User: The target is a VOC domain-containing protein: MNIARLDHLVLTVTDIQRSCDFYERVLGFGITSFEENRKALTFGNQKINLHEAGKEFEPKAKAPIPGSADLCFIAKEPLDDVVTHLRNLAIPIEEGPVVCTGATSSILSVYIRDPDENLIEISNEIKK
The starting nanobody is: EVQLVESGGGVVQPGGSLRLSCAASGFTDDDVLMYWYRQAAGIERELIASIVYDVYTLYVDSVKGRFTISRDNSENTMYLQMNSLRAEDTGLYYCAASEAPDRSDIRNRKKYWGQGTLVTVSS

Predicted complex (target, then binder):
């Protein structure tokens, strides 16, 4: 068995529009609608589908709990510009800057929270 | 044993410049994140700049454009060039560095500190 990639994941949120506004404003994600009444966050060549808690589409995770996710995104911008952007939006940085282990290299990271208190890591990959 | 030694502090007039140095030794990993902190009287230490290698830099807004962090990786020496100094820049300046990523979780990582070097900006 050879899996090529993670195609998408589902994030269960308390309020679809609030989450869309956050991810668009703070992370610059695109917002798309599909299948008439479903929302997704888009970035690069990837997406995150959204379910509203208590109104999830079937089939669903066994425990689709808002705030249960830890997500790491690699930013194209230098992290210094990311930090300035977050401060301009009054988004608290909970941790960082710190060096962490990424999927393919060490990464330089800061951590924030989304509206459901999901942990969001924003990182640059570090090249020696 | 990891050691950090600061130098270059002193007394300077407003609008003046100083260059701080931090000599680092005893690290076994190249991915060490190094920091400058400052502490004014009666205030907690605040992070003002950080660097990985000689390229990946971060600054707080109050020093951005006036201070430049740099690092000589071959000598394991970090610098802080401070220009356009203001009275509010007065304080103890500390060099710091963190452990390698794989030794502990982020909140439990050991951070190494220098002794501090005093910068006084007064007319």
């Amino acid at each position: 068995m050879n899996i090529a990639r993670l195609d998408h994941l589902v994030l269960t949120v308390t309020d679809i529009q609030r989450s869309c506004d956050f991810y668009e404003r703070v992370l610059g994600f695109g917002i798309t609608s599909f299948e008439e009444n479903r929302k997704a966050l888009t970035f690069g060549n990837q997406k995150i589908n959204l379910h509203e808690a208590g109104k999830e589409f079937e089939p669903k995770a066994k425990a689709p709990i808002p705030g249960s996710a830890d997500l790491c995104f690699i930013a194209k911008e230098p992290l210094d510009d990311v930090v300035t952007h977050l401060r301009n939006l009054a988004i608290p940085i909970e941790e960082g800057p710190v060096v962490c282990t990424g999927a393919t290299s060490s990464i330089l990271s800061v951590y924030i929270r989304d509206p459901d208190e999901n942990l969001i890591e924003i990182s640059n990959e570090i090249k020696k | 044993e990891v050691q950090l030694v600061e130098s270059g502090g002193g007394v300077v007039q407003p609008g003046g410049s100083l260059r701080l140095s931090c000599a680092a030794s005893g690290f076994t990993d190249d991915d060490v994140l190094m920091y400058w902190y400052r502490q004014a009287a009666g205030i907690e230490r605040e992070l003002i700049a950080s660097i990985v290698y000689d390229v990946y830099t971060l600054y707080v807004d109050s020093v951005k454009g006036r201070f430049t962090i740099s690092r000589d990786n071959s000598e394991n020496t970090m610098y802080l060039q401070m220009n356009s100094l203001r009275a509010e820049d007065t304080g103890l300046y500390y060099c710091a560095a963190s452990e390698a990523p794989d030794r502990s979780d982020i909140r439990n990582r050991k951070k190494y500190w220098g002794q501090g070097t005093l910068v006084t900006v007064s007319s």
How does it sit on the target?

Advisor: The structures and binding outcomes here are all computed, not measured. Numbering is sequential along each chain.

Binder L33, P101 and I106 cover the target's P97 to C100 stretch, while V52, Y53 and Y56 gather around target I126. Binder L58 rests against target L79, D80, V83 and P97. Salt bridges join binder D30 to target K128, K64 to target D80, and R107 to target E94 and E95.

User: How does the binder substitution I106V change affinity?

Advisor: It probably raises it, by prediction. The shorter CDR3 side chain keeps target V98 and Y111 and trades C100 for E95, suggesting that slightly less bulk fits better. This becomes the reference, the best design so far, on which trials build.

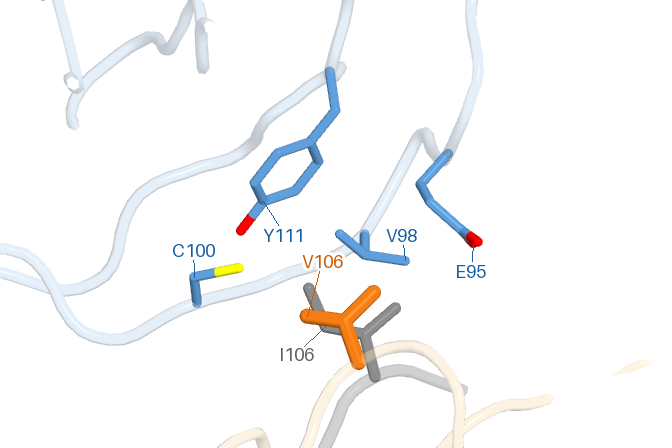
I106V beside target E95, V98, C100 and Y111, with the old side chain gray, the new one orange and target residues blue. Here and below, any dashes link polar atoms that lie close in one sampled model; the description keeps to bonds found in a majority of the models.

User: Would it bind better or worse after Y56E+L58I+R107Y?

Advisor: Far worse, the prediction says. No reliable pose emerges, so the new contacts are unknown. Losing the ring against target I126 or the salt bridges to target E94 and E95 could matter, but no substitution can be singled out.

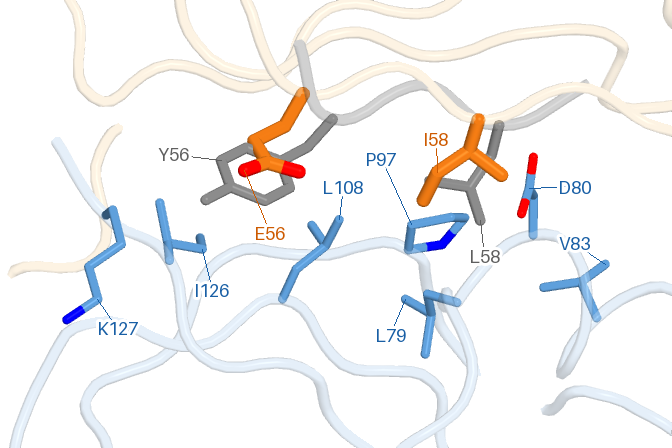
L58I and Y56E with target L79, D80, V83, P97, L108, I126 and K127.

User: What happens to binding with D31I?

Advisor: Predicted binding gets much weaker. In CDR1, D31 only grazes target S106 and K128, and isoleucine finds no lasting partner. Despite some gains nearby, binder D30 loses its bridge to target K128, L33 leaves target P97, and Y53 leaves target I126. The aspartate may help position these loops.

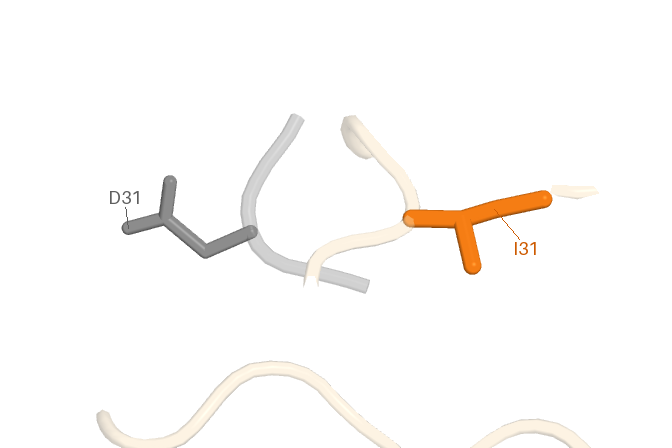
D31I, with the old binder laid onto the new pose and no target residue close enough to draw.

User: Is binding impaired by Y53M?

Advisor: Yes, it is predicted to be. This CDR2 tyrosine spans target I126, K127 and K128, whereas methionine reaches only K128. Binder Y35 also loses its hydrogen bond to the target's P97 backbone. A flexible chain seems a poor stand-in for tyrosine here.

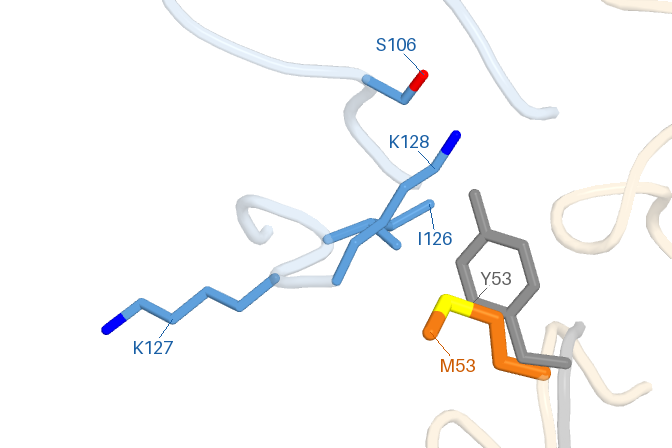
Y53M with target S106, I126, K127 and K128.

User: Is complex formation favoured or disfavoured by S50V+V106Y+R107A?

Advisor: Strongly disfavoured in the model, which cannot place the binder with confidence. In the reference, binder S50 brushes target P97, V106 meets target E95, V98 and Y111, and R107 pairs with the target's glutamates. Crowding or lost charge pairing is plausible, but they cannot be separated.

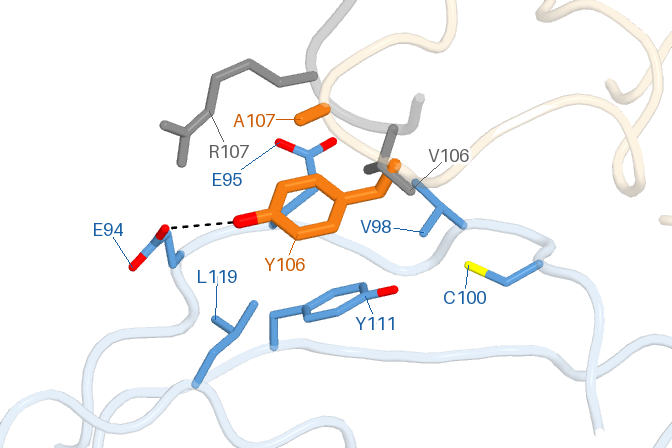
V106Y and R107A with target E94, E95, V98, C100, Y111 and L119.

User: How does Y53F change affinity?

Advisor: It is expected to lower it. Phenylalanine lies against target I126, K127 and K128 just as tyrosine does. The hydroxyl apparently matters, though the contacts don't show why.

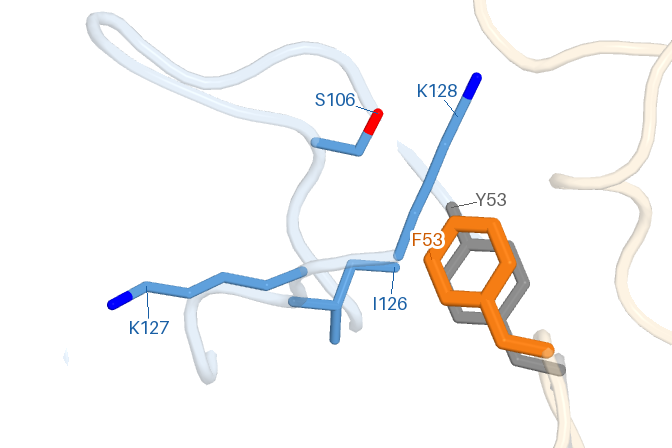
Y53F with target S106, I126, K127 and K128.

User: Would binding be better or worse after Y59F?

Advisor: Worse, as modelled. This CDR2 residue loses its backbone hydrogen bond to target D80 and merely skims target R87. The bridge from binder D30 to target K128 also goes, as does Y53's contact with target K127. Removing a hydroxyl cannot directly delete a backbone bond, so the loop may shift.

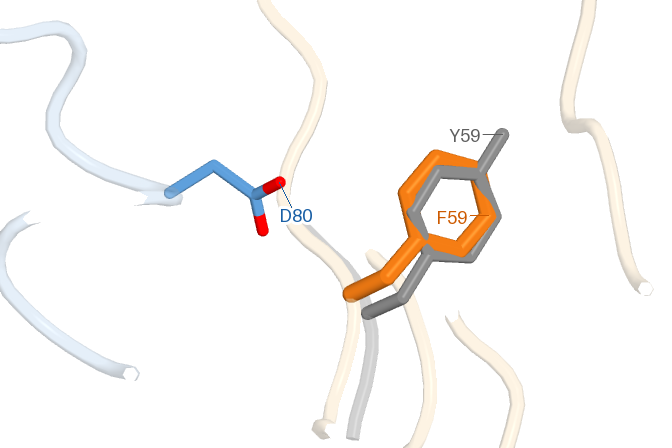
Y59F with target D80.

User: What happens if we go with D31Y+V52Y+Y56F?

Advisor: Computed binding drops sharply, with no trustworthy pose. In the reference, binder V52 nestles against target V99, L108 and I126, where tyrosine might not fit. However, D31 near target S106 and Y56 on target I126 change too, leaving the cause open.

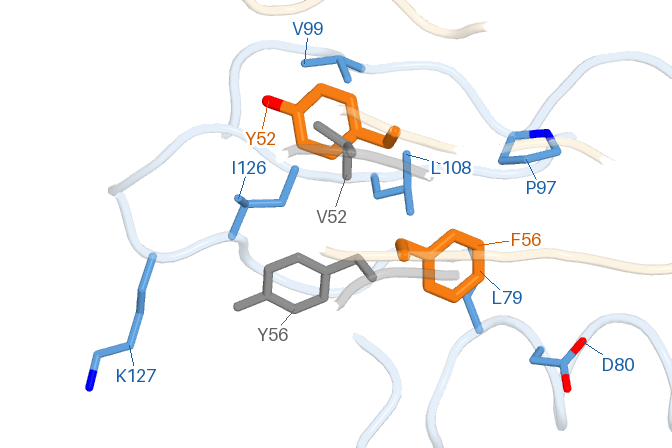
Y56F and V52Y with target L79, D80, P97, V99, L108, I126 and K127.

User: Is binding impaired by L58I+A100E+P101V?

Advisor: Not at all; it is predicted to improve. In CDR2, I58 keeps leucine's partners and adds target L108. In CDR3, where alanine has no stable contact, E100 lies against target V99 and C100 and hydrogen-bonds to T101 and S106.

Binder V101 exchanges proline's packing on target V99 and C100 for a backbone-to-backbone hydrogen bond with V99, perhaps because valine has the amide hydrogen that proline lacks. Binder R109 gives up its own bond to V99, instead bridging to target E95 and touching V98. The three substitutions share the credit and join I106V in the reference.

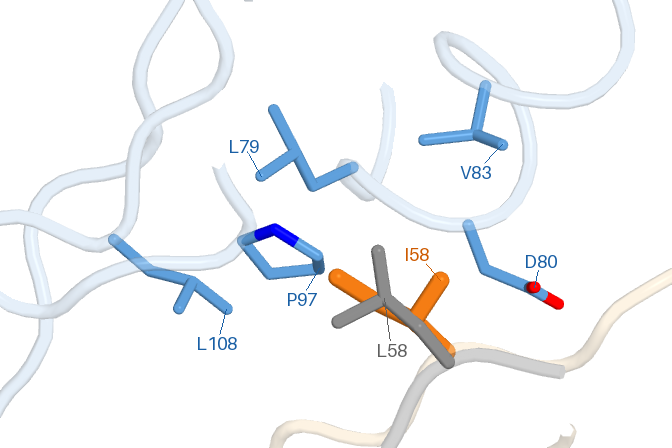
L58I with target L79, D80, V83, P97 and L108.

User: Does D29S+D31I+Y56H favour or disfavour the complex?

Advisor: It heavily disfavours the predicted complex. Binder position 29 has no steady partner either way. I31 loses the hydrogen bond that D31 now makes to target S106, and H56 keeps target I126 but drops the bond to K127's backbone. D31I's earlier result suggests that it contributes.

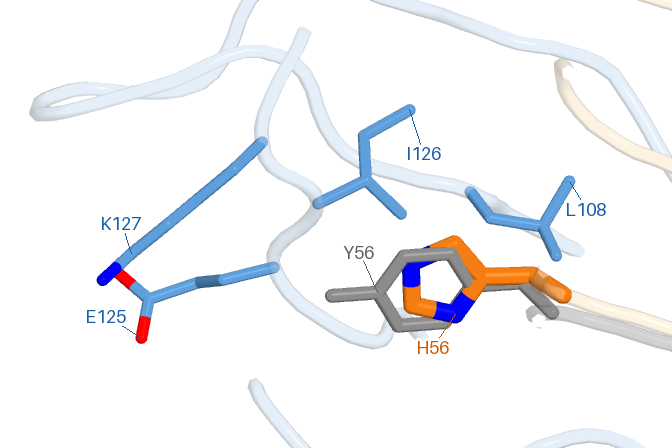
Y56H with target L108, E125, I126 and K127.

User: How does Y56M+I58M+R103Q change affinity?

Advisor: It probably lowers it, going by the model. Binder M56 gains target L108 but loses the K127 backbone bond, while M58 lets go of L108. In CDR3, neutral Q103 cannot keep R103's salt bridges to target D70 and E121. Any of these losses could be responsible.

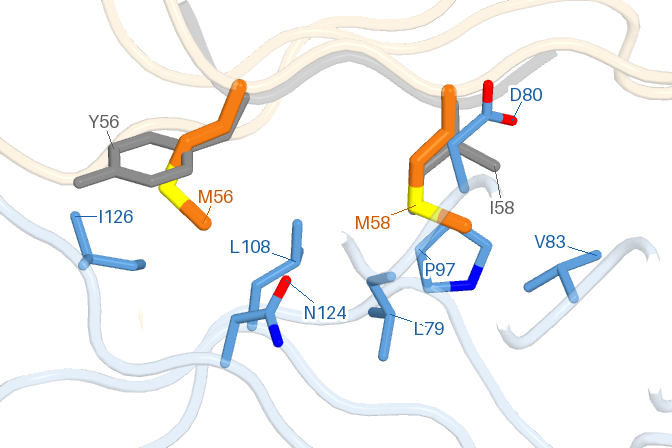
I58M and Y56M with target L79, D80, V83, P97, L108, N124 and I126.

User: Would it bind better or worse after T57I?

Advisor: Worse, according to the prediction. Both side chains at this CDR2 position hardly reach target D80, so the contacts offer no explanation.

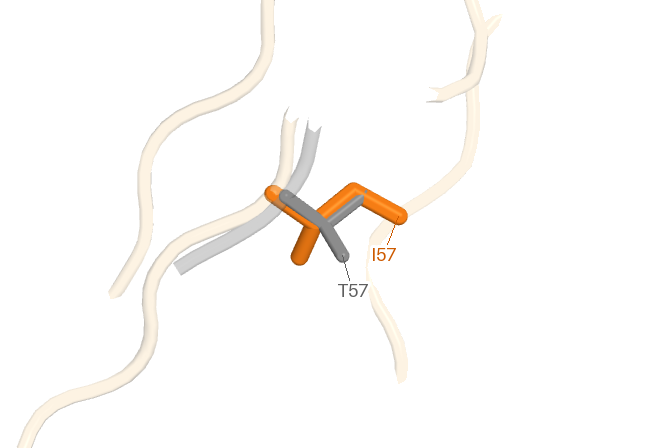
T57I, with no target residue close enough to draw.

User: What happens to binding with S98Q?

Advisor: Modelled binding weakens. This CDR3 serine has no regular partner, and glutamine only brushes target V98. Binder D31 takes over from D30 at target K128, and binder L33 leaves target P97, so the longer side chain may disturb CDR1.

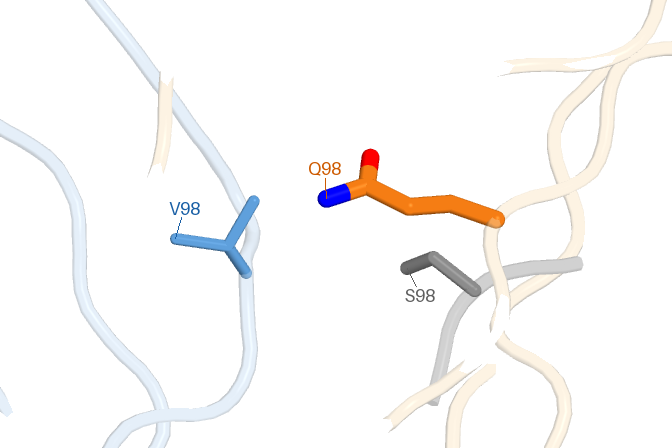
S98Q with target V98.

User: Is binding impaired by Y56H alone?

Advisor: Yes, in the prediction. Histidine preserves both the contact with target I126 and the bond to K127's backbone, although binder D30 stops packing against target K128. Tyrosine's larger ring may fit better, but the contacts explain little.

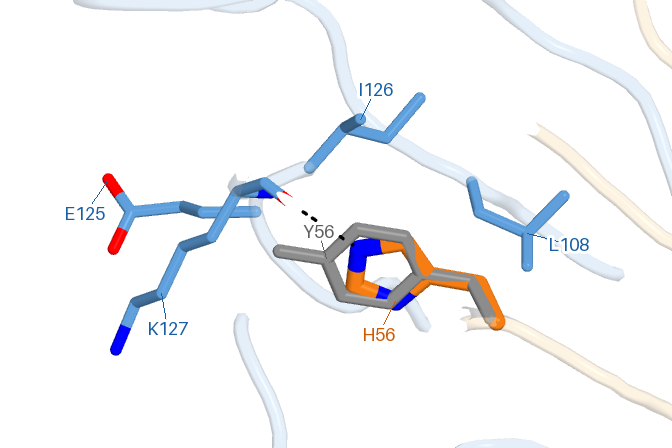
Y56H with target L108, E125, I126 and K127.

User: Is complex formation favoured or disfavoured by Y53D+Y56H+S98Q?

Advisor: Disfavoured, as computed. Binder D53 retains little of tyrosine's hold on target I126 to K128, and H56 gains target L108 but loses the K127 bond. Binder Q98 now rests on target V98 and bonds to V99's backbone, apparently without making up the difference.

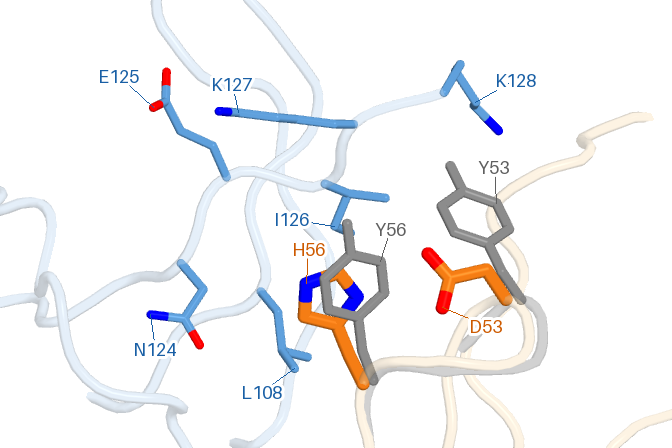
Y56H and Y53D with target L108, N124, E125, I126, K127 and K128.

User: Which design comes out best?

Advisor: I106V+L58I+A100E+P101V, which has a confidently modelled interface and is predicted to bind far better than the start: EVQLVESGGGVVQPGGSLRLSCAASGFTDDDVLMYWYRQAAGIERELIASIVYDVYTIYVDSVKGRFTISRDNSENTMYLQMNSLRAEDTGLYYCAASEEVDRSDVRNRKKYWGQGTLVTVSS

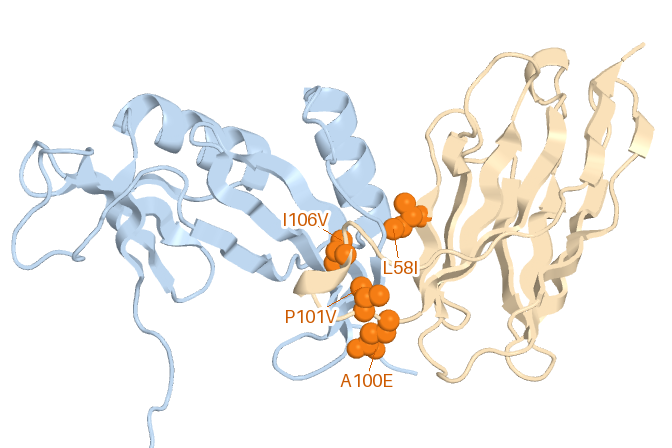
The final complex, with the target pale blue, the binder pale orange and side chains that differ from the start as orange spheres.

User: What does this target want from a binder?

Advisor: The predictions favour compact hydrophobic side chains along the target's P97 to C100 stretch: binder L33, V52, I58 and V106. Hydrogen bonds from binder E100 and the V101 backbone add to these, though their benefit is seen only together with I58. Tyrosines at binder 53 and 56 suit the target's tail around I126.

Around this core, the favoured design matches charges: binder R103 with target D70 and E121, R107 and R109 with target E95, K64 with target D80, D61 with target R87, and D30 with target K128.

The predictions argue against replacing either tyrosine, even with the other rings tried, and against D31I, T57I, Y59F and S98Q, despite how little those side chains touch the target. Adding bulk at binder 52 or 106 and removing the interface arginines also look risky, though that evidence comes only from combined substitutions.